Scientist: The target is a DUF4286 family protein from Gammaproteobacteria.

Target sequence: MVVMSNPVEGREAEYNDWYQNVHLAEVVALPGFRSAQRFRLARSLTERETWPYAAIYEIETEDIDAVLQQLRDAAGSGGLTMSESLATSRAYATIYEEHGSAVTK

Starting minibinder: NNLDDGLNPQAILVDMPIMSAKKKIKKTEPSEKNYKRFKSYIQDLEDTVEYYKENGLISKKDEKELKSKLKDARKELSKFKKKFKN

Modelled complex:
């Protein structure tokens, strides 16, 4: 699962602290999530829309809909701690599945 | 794709902060400062849901559910306001 997002202007430090120290752990604790890592935009190779931050979650499951249902249920119960420093209007999430083996050196 | 059955990741991204806001309103010390803070935050979430609707990023079903949750958050905010004005 790839999530791209923005901090609220002037609240980037608060957003980064919450994301790294609270949010990743709460999501990864849900069934089907294996790990998460945050990335900061280093370079844009296009003039198209970009986000300053991305989070990549590794999911291991035989049923992606069950994993998404667990995430939806956690969200709907208010069981996830959210920060007001996250700009919600520009968040974007996409789920990819593997399409071939990893290639290494 | 079952994006219309409530498993749309974009709809989940907005559901998280709405439900977190409802919980915070119930647990936070009532004050005019915190009222203005939550009022502004709920407004931003309402604008986000409208943006997603206008750009075809959420289904009509998801829009209705998210708006219902935002209406409930507005009710909690109204209760919160009464606690510090009395």
């Amino acid at each position: 699962m790839v999530v791209m997002s923005n901090p609220v202007e002037g609240r980037e430090a608060e957003y980064n602290d919450w994301y790294q120290n609270v949010h990743l752990a709460e999501v990864v604790a849900l069934p089907g999530f294996r790990s998460a890592q945050r990335f900061r935009l280093a370079r844009s190779l296009t003039e198209r829309e970009t986000w300053p931050y991305a989070a990549i979650y590794e999911i291991e499951t035989e049923d992606i809909d069950a994993v998404l249902q667990q995430l939806r249920d956690a969200a709907g119960s208010g069981g996830l701690t959210m920060s007001e420093s996250l700009a919600t209007s520009r968040a974007y999430a996409t789920i990819y599945e593997e399409h071939g083996s990893a290639v290494t050196k | 794709n079952n994006l219309d059955d409530g498993l749309n990741p974009q709809a989940i991204l907005v559901d998280m902060p709405i439900m977190s806001a409802k919980k915070k309103i119930k647990k936070t010390e009532p004050s005019e400062k915190n009222y203005k803070r939550f009022k502004s935050y709920i407004q931003d979430l309402e604008d986000t849901v409208e943006y997603y609707k206008e750009n075809g990023l959420i289904s009509k079903k998801d829009e209705k559910e998210l708006k219902s949750k935002l209406k409930d958050a507005r009710k909690e905010l109204s209760k919160f306001k009464k606690k510090f004005k009395n």

Colleague: Every structure and binding outcome here is a model's prediction, plausible but unmeasured.

Scientist: Binder Arg37, in helix 2, forms a salt bridge with target Glu84. What's the likely effect of Arg37Ser?

Colleague: Likely a large loss in binding. Serine hardly reaches Glu84, and binder Lys24 loses its bridge there too, leaving that acid without its positive partners.

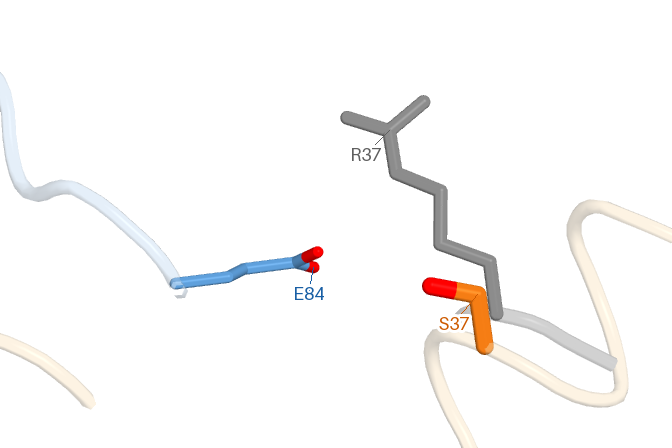
Arg37Ser beside target Glu84, with the old side chain gray, the new one orange and target residues blue. The close-ups each come from a single predicted structure, whose polar contacts are dashed; some don't hold up in repeat predictions, and the text doesn't count them.

Scientist: Binder Met19, in helix 1, rests against target Ala75 and Gly76. Does Met19Trp damage binding?

Colleague: It does; predicted binding suffers badly. Tryptophan contacts target Gly76, Ser77 and Gly78, but binder Ser20, Lys23 and Lys24 lose their hydrogen bonds to the target backbone. The bulky ring probably displaces that stretch.

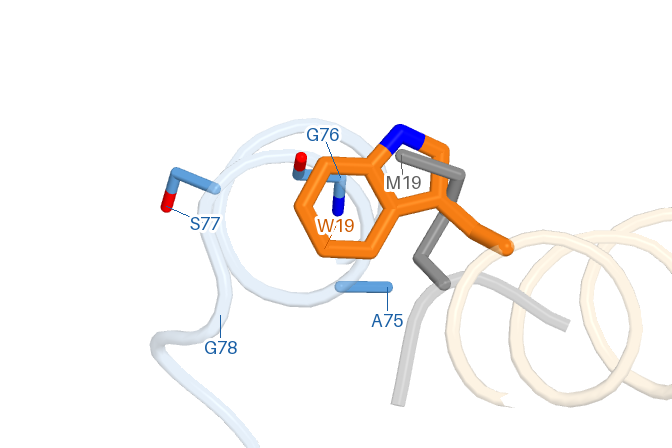
Met19Trp with target Ala75, Gly76, Ser77 and Gly78.

Scientist: Binder Asp15 only grazes target Arg72, Ala75 and Gly76. How does Asp15Glu affect binding strength?

Colleague: Predicted strength increases, making this the best design so far. Glutamate settles against Ala75, perhaps thanks to its extra reach, and binder Thr48 gains a hydrogen bond to target Ser89's backbone.

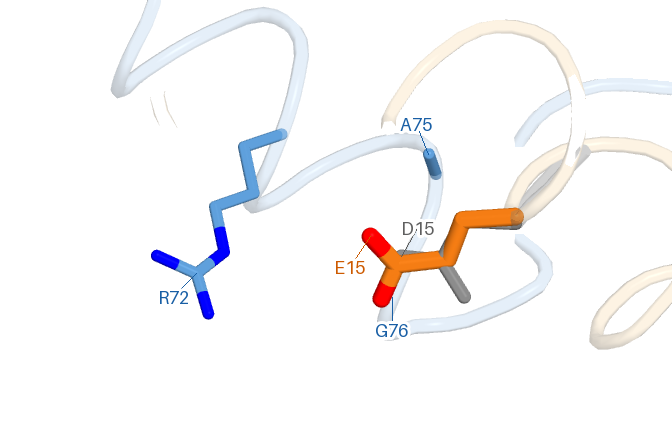
Asp15Glu with target Arg72, Ala75 and Gly76.

Scientist: Binder Pro17, in helix 1, touches target Thr88. Would you expect Pro17Phe to help engagement?

Colleague: No, predicted engagement seems unaffected, so proline stays. The ring adds target Met82 and Leu86, but binder Leu13 and Thr48 give up contacts, possibly cancelling the benefit.

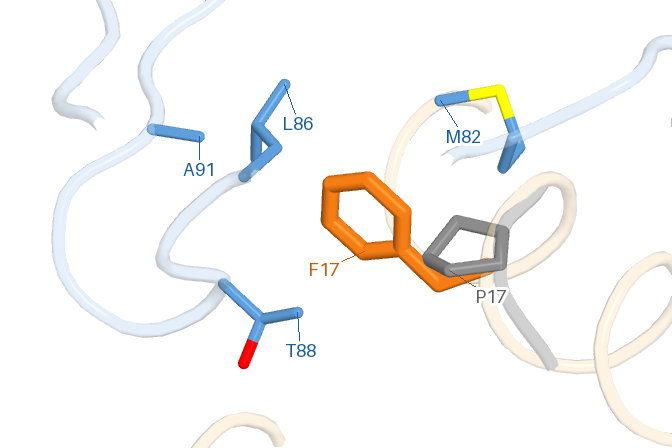
Pro17Phe with target Met82, Leu86, Thr88 and Ala91.

Scientist: Binder Leu7, in a loop, lies against target Asp65, Leu68 and Gln69. Binder Tyr51 skims target Ser89, and binder Asn55 makes no lasting contact. What's the likely effect of Leu7Asn + Pro17Phe + Tyr51Ile + Asn55Gln?

Colleague: Likely a gain, and all four carry forward. Asn7 hydrogen-bonds to target Gln69 and Arg72, plausibly suiting that polar patch. Phe17 again covers target Met82, Leu86 and Thr88, while Ile51 and Gln55 stay peripheral. No single change can take the credit.

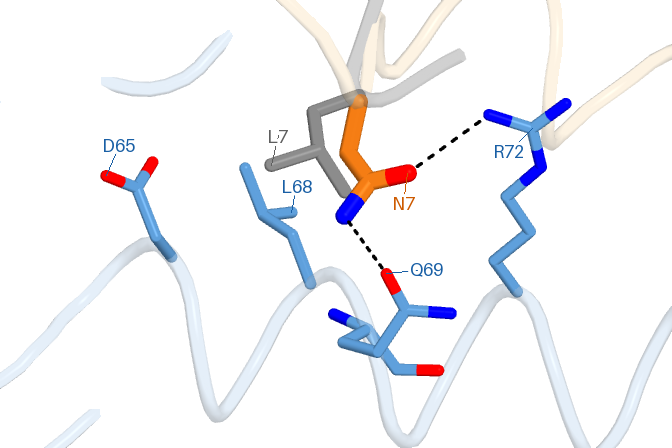
Leu7Asn with target Asp65, Leu68, Gln69 and Arg72.

Scientist: Binder Tyr52, in helix 2, hydrogen-bonds to target Thr88's backbone. Does Tyr52Trp damage binding?

Colleague: It does; modelled binding suffers. Tryptophan bonds to target Ser89's backbone instead and leans on Ala91. The larger ring may fit this loop less comfortably.

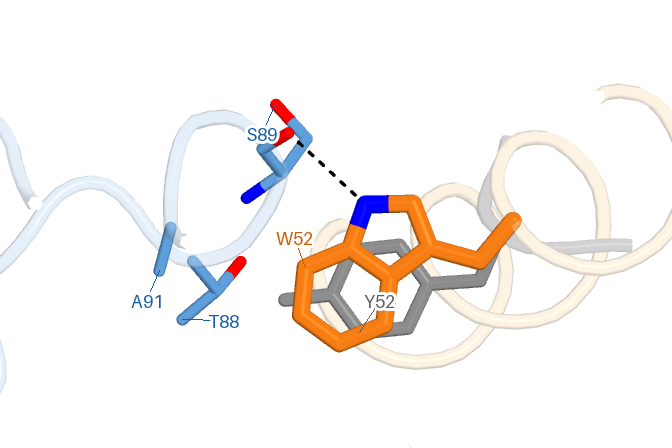
Tyr52Trp with target Thr88, Ser89 and Ala91.

Scientist: Binder Ile12 meets target Leu68, Leu71 and Arg72, and binder Met16 meets target Leu71, Ala75, Leu80 and Met82. Binder Glu65, in helix 3, pairs with Arg72. With Phe17 changing too, how does Ile12Glu + Met16Leu + Phe17Met + Glu65Tyr affect binding strength?

Colleague: Predicted strength drops sharply. Glu12 bridges to Arg72 but abandons both leucines, Leu16 loses Leu71 and Met82, Met17 also loses Met82, and Tyr65 disengages. Thinner hydrophobic packing is a plausible cause.

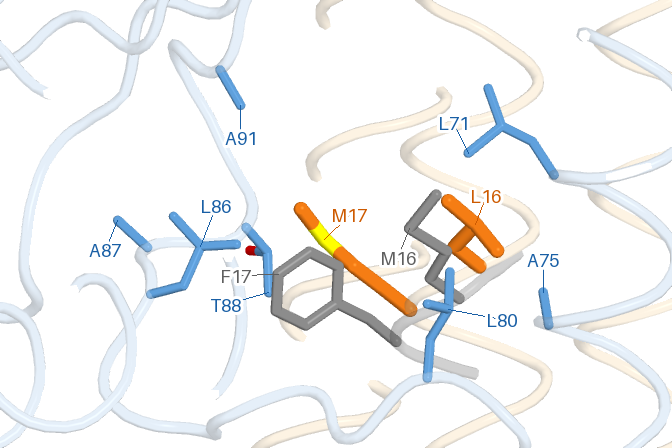
Met16Leu + Phe17Met with target Leu71, Ala75, Leu80, Leu86, Ala87, Thr88 and Ala91.

Scientist: In the best design so far, binder Glu15 pairs with target Arg72, and binder Lys24 holds target Glu84 and Met82's backbone. Would Asn7Ile + Glu15Leu + Lys24Arg + Tyr52Leu help engagement?

Colleague: No, it is predicted to stay level, so none is kept. Ile7 covers target Asp65, Leu68 and Gln69, Leu15 covers Ala75 and Gly76, and Arg24 preserves lysine's links. Binder positions 7, 48 and 52 lose hydrogen bonds, which the new packing may offset.

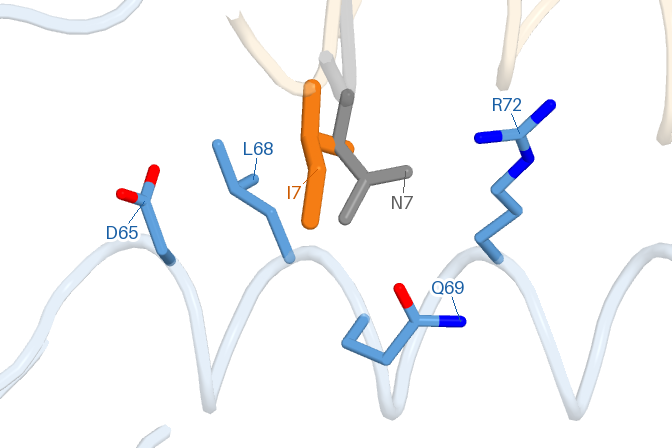
Asn7Ile with target Asp65, Leu68, Gln69 and Arg72.

Scientist: Binder Thr48, in helix 2, hydrogen-bonds to target Thr88 and Ser89's backbone. What's the likely effect of Thr48Gln?

Colleague: Likely a loss. Glutamine touches both residues but bonds to neither, so it may be too long for this spot.

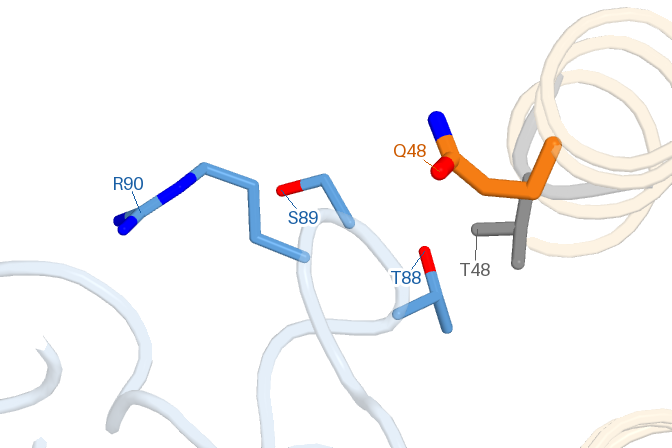
Thr48Gln with target Thr88, Ser89 and Arg90.

Scientist: Binder Lys23 hydrogen-bonds to target Gly78's backbone. Does Ile12Glu + Phe17Met + Lys23Leu + Glu65Trp damage binding?

Colleague: It does; computed binding weakens. Leu23 cannot make that bond, and Met17 lets go of target Leu86. Glu12 again trades the target's leucines for Arg72, which loses its bridges to binder positions 15 and 65. Any of these could contribute.

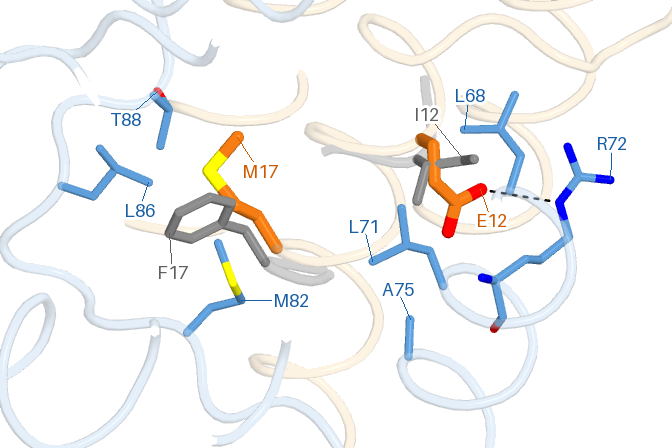
Phe17Met + Ile12Glu with target Leu68, Leu71, Arg72, Ala75, Met82, Leu86 and Thr88.

Scientist: Returning to binder positions that touch target Arg72 and Thr88, how does Asn7Leu + Glu15Leu + Phe17His + Tyr52Leu affect binding strength?

Colleague: Predicted strength is about the same, and nothing is adopted. His17 keeps phenylalanine's partners, Leu7 and Leu15 exchange polar links for packing, and Leu52 disengages. Those polar links appear replaceable in this combination.

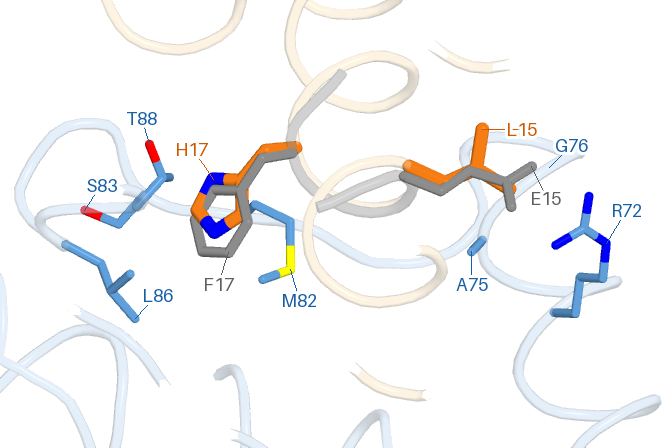
Phe17His + Glu15Leu with target Arg72, Ala75, Gly76, Met82, Ser83, Leu86 and Thr88.

Scientist: Binder Asp44 just brushes target Thr88. Would Lys23Asn + Arg37Gln + Asp44Thr + Glu65Phe help engagement?

Colleague: No, modelled engagement hardly shifts, so these are set aside. Asn23 keeps the bond to target Gly78 and nestles against it, while Thr44 stays marginal. The bridges to target Glu84 vanish, as does binder position 65's bridge to Arg72. The contacts don't explain why that costs so little.

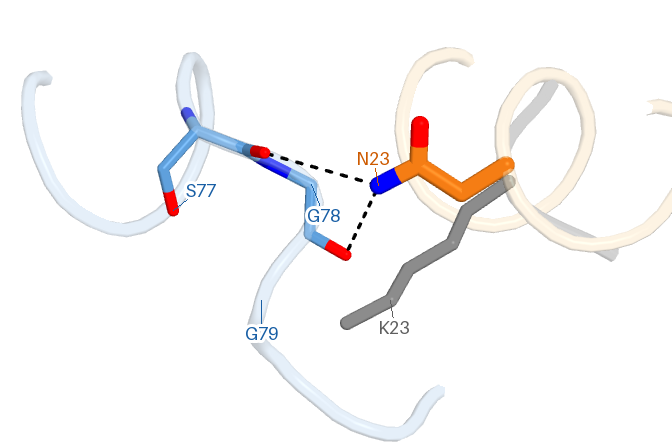
Lys23Asn with target Ser77, Gly78 and Gly79.

Scientist: Binder Leu13, in helix 1, sits against the target's strand residues Ala91 and Ala93. What's the likely effect of Leu13Phe?

Colleague: Likely a gain, and it becomes the best design so far. Phenylalanine keeps both alanines and reaches target Val3 and Leu86, probably filling a hydrophobic hollow more completely.

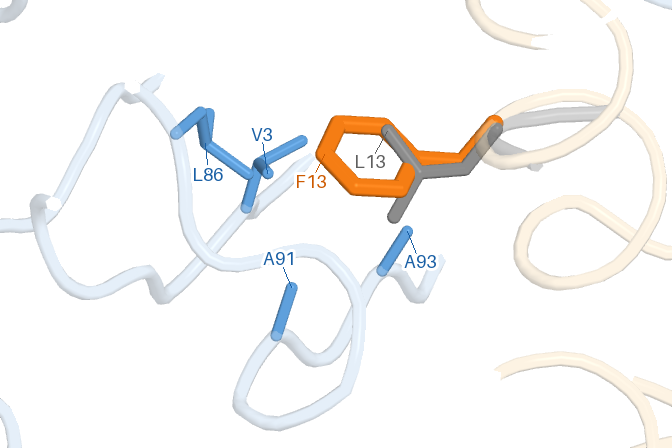
Leu13Phe with target Val3, Leu86, Ala91 and Ala93.

Scientist: Binder Asp5, in the first loop, has no regular partner on the target. Does Asp5Gly damage binding?

Colleague: It doesn't; predicted binding is stable, and aspartate stays. Glycine makes no lasting contact either, so this side chain probably matters little.

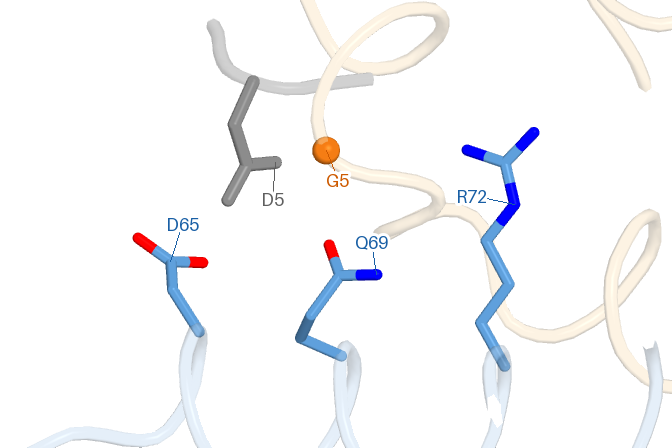
Asp5Gly with target Asp65, Gln69 and Arg72.

Scientist: Binder Phe17 still covers target Met82, Leu86 and Thr88. How does Phe17Tyr + Arg37His + Asp44Phe + Glu65Gln affect binding strength?

Colleague: Predicted strength decreases. Tyr17 keeps those partners and Phe44 finds target Ala87 and Ser89, but His37 only hydrogen-bonds to target Glu84, and Gln65 releases Arg72. Binder Ile12, Met16 and Met19 each lose some packing, which may matter more.

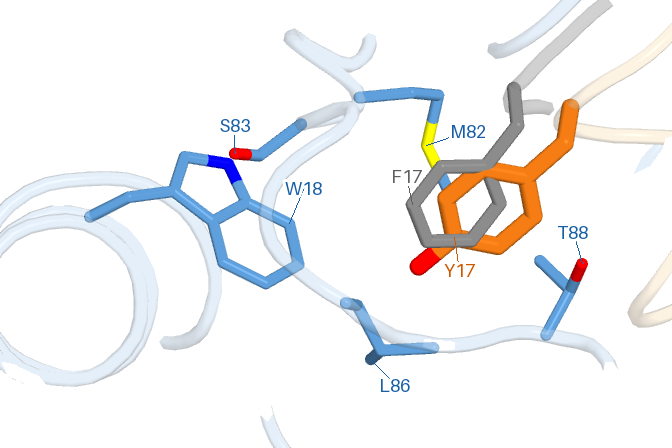
Phe17Tyr with target Trp18, Met82, Ser83, Leu86 and Thr88.

Scientist: Binder Arg37 still pairs with target Glu84. Would Arg37Ser help engagement now that Phe13 is present?

Colleague: No, it should hinder it, according to the prediction. Both Arg37 and Lys24 again lose their bridges to Glu84. The pairing seems useful, though the earlier glutamine variant suggests it isn't indispensable.

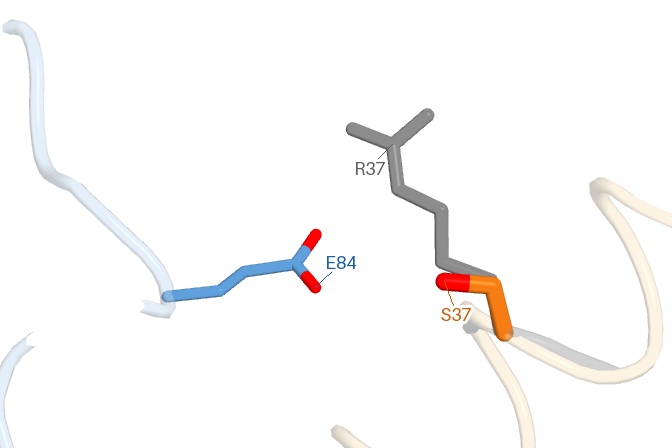
Arg37Ser with target Glu84.

Scientist: Binder Glu15 now only skims target Arg72, Ala75 and Gly76. What's the likely effect of Glu15Tyr?

Colleague: Likely no real change, so glutamate remains. Tyrosine lies across those residues, but binder Ile12 loses touch with Arg72, perhaps an even trade.

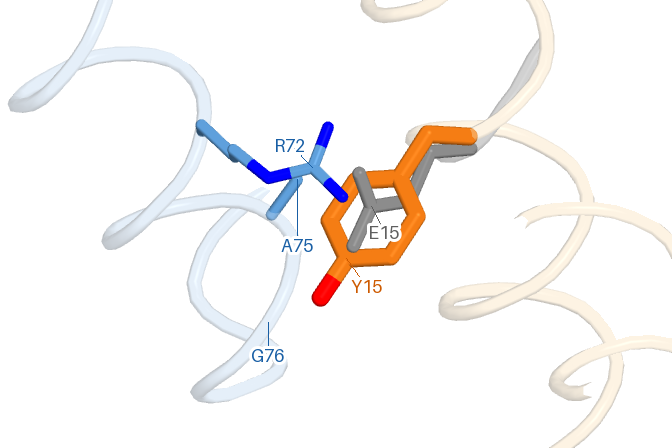
Glu15Tyr with target Arg72, Ala75 and Gly76.

Scientist: Binder Thr48 still bonds to target Thr88 and Ser89. Does Asp5Glu + Arg37Gln + Thr48Ser + Glu65Lys damage binding?

Colleague: It does; predicted binding suffers. Ser48 retains threonine's contacts and Glu5 stays clear, while Gln37 and Lys65 drop their bridges to target Glu84 and Arg72. A positive charge near Arg72 may add to the cost, though this variant cannot separate the causes.

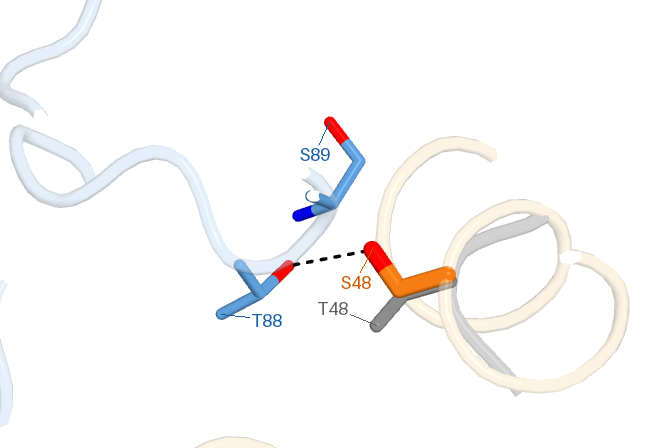
Thr48Ser with target Thr88 and Ser89.

Scientist: Which design is best overall?

Colleague: The one with Leu7Asn + Leu13Phe + Asp15Glu + Pro17Phe + Tyr51Ile + Asn55Gln, predicted to bind far better than the start.

Final sequence: NNLDDGNNPQAIFVEMFIMSAKKKIKKTEPSEKNYKRFKSYIQDLEDTVEIYKEQGLISKKDEKELKSKLKDARKELSKFKKKFKN

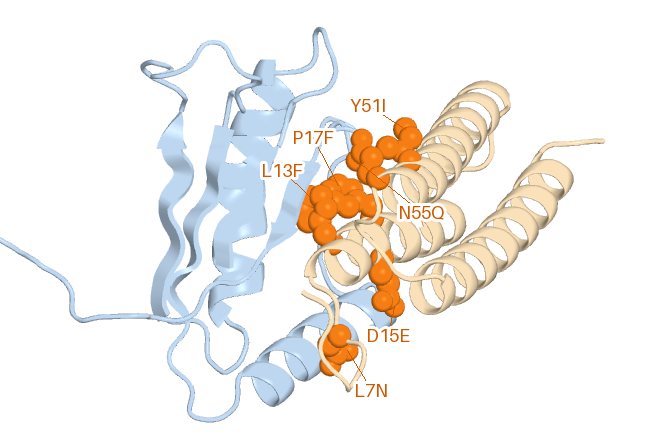
The final complex, with the target pale blue, the binder pale orange and side chains that differ from the start as orange spheres.

Scientist: What does this target want from a binder?

Colleague: The predictions favor a hydrophobic face on binder helix 1. Phe13 reaches target Val3, Leu86, Ala91 and Ala93, Ile12 and Met16 cover target Leu71, and Met16 and a ring at position 17 meet target Met82. Binder position 15 does better with glutamate than aspartate, but also tolerates tyrosine.

Around that face, they favor polar side chains at binder positions 20, 23 and 24 for the target's loop backbone, Lys24 and Arg37 for target Glu84, and a short hydroxyl side chain at position 48 for target Thr88. Binder Glu65 complements target Arg72, though it can be lost in some combinations.

They disfavor tryptophan at binder positions 19 and 52, glutamine at 48, serine at 37, and combinations that trade hydrophobic packing at 12 for a charge.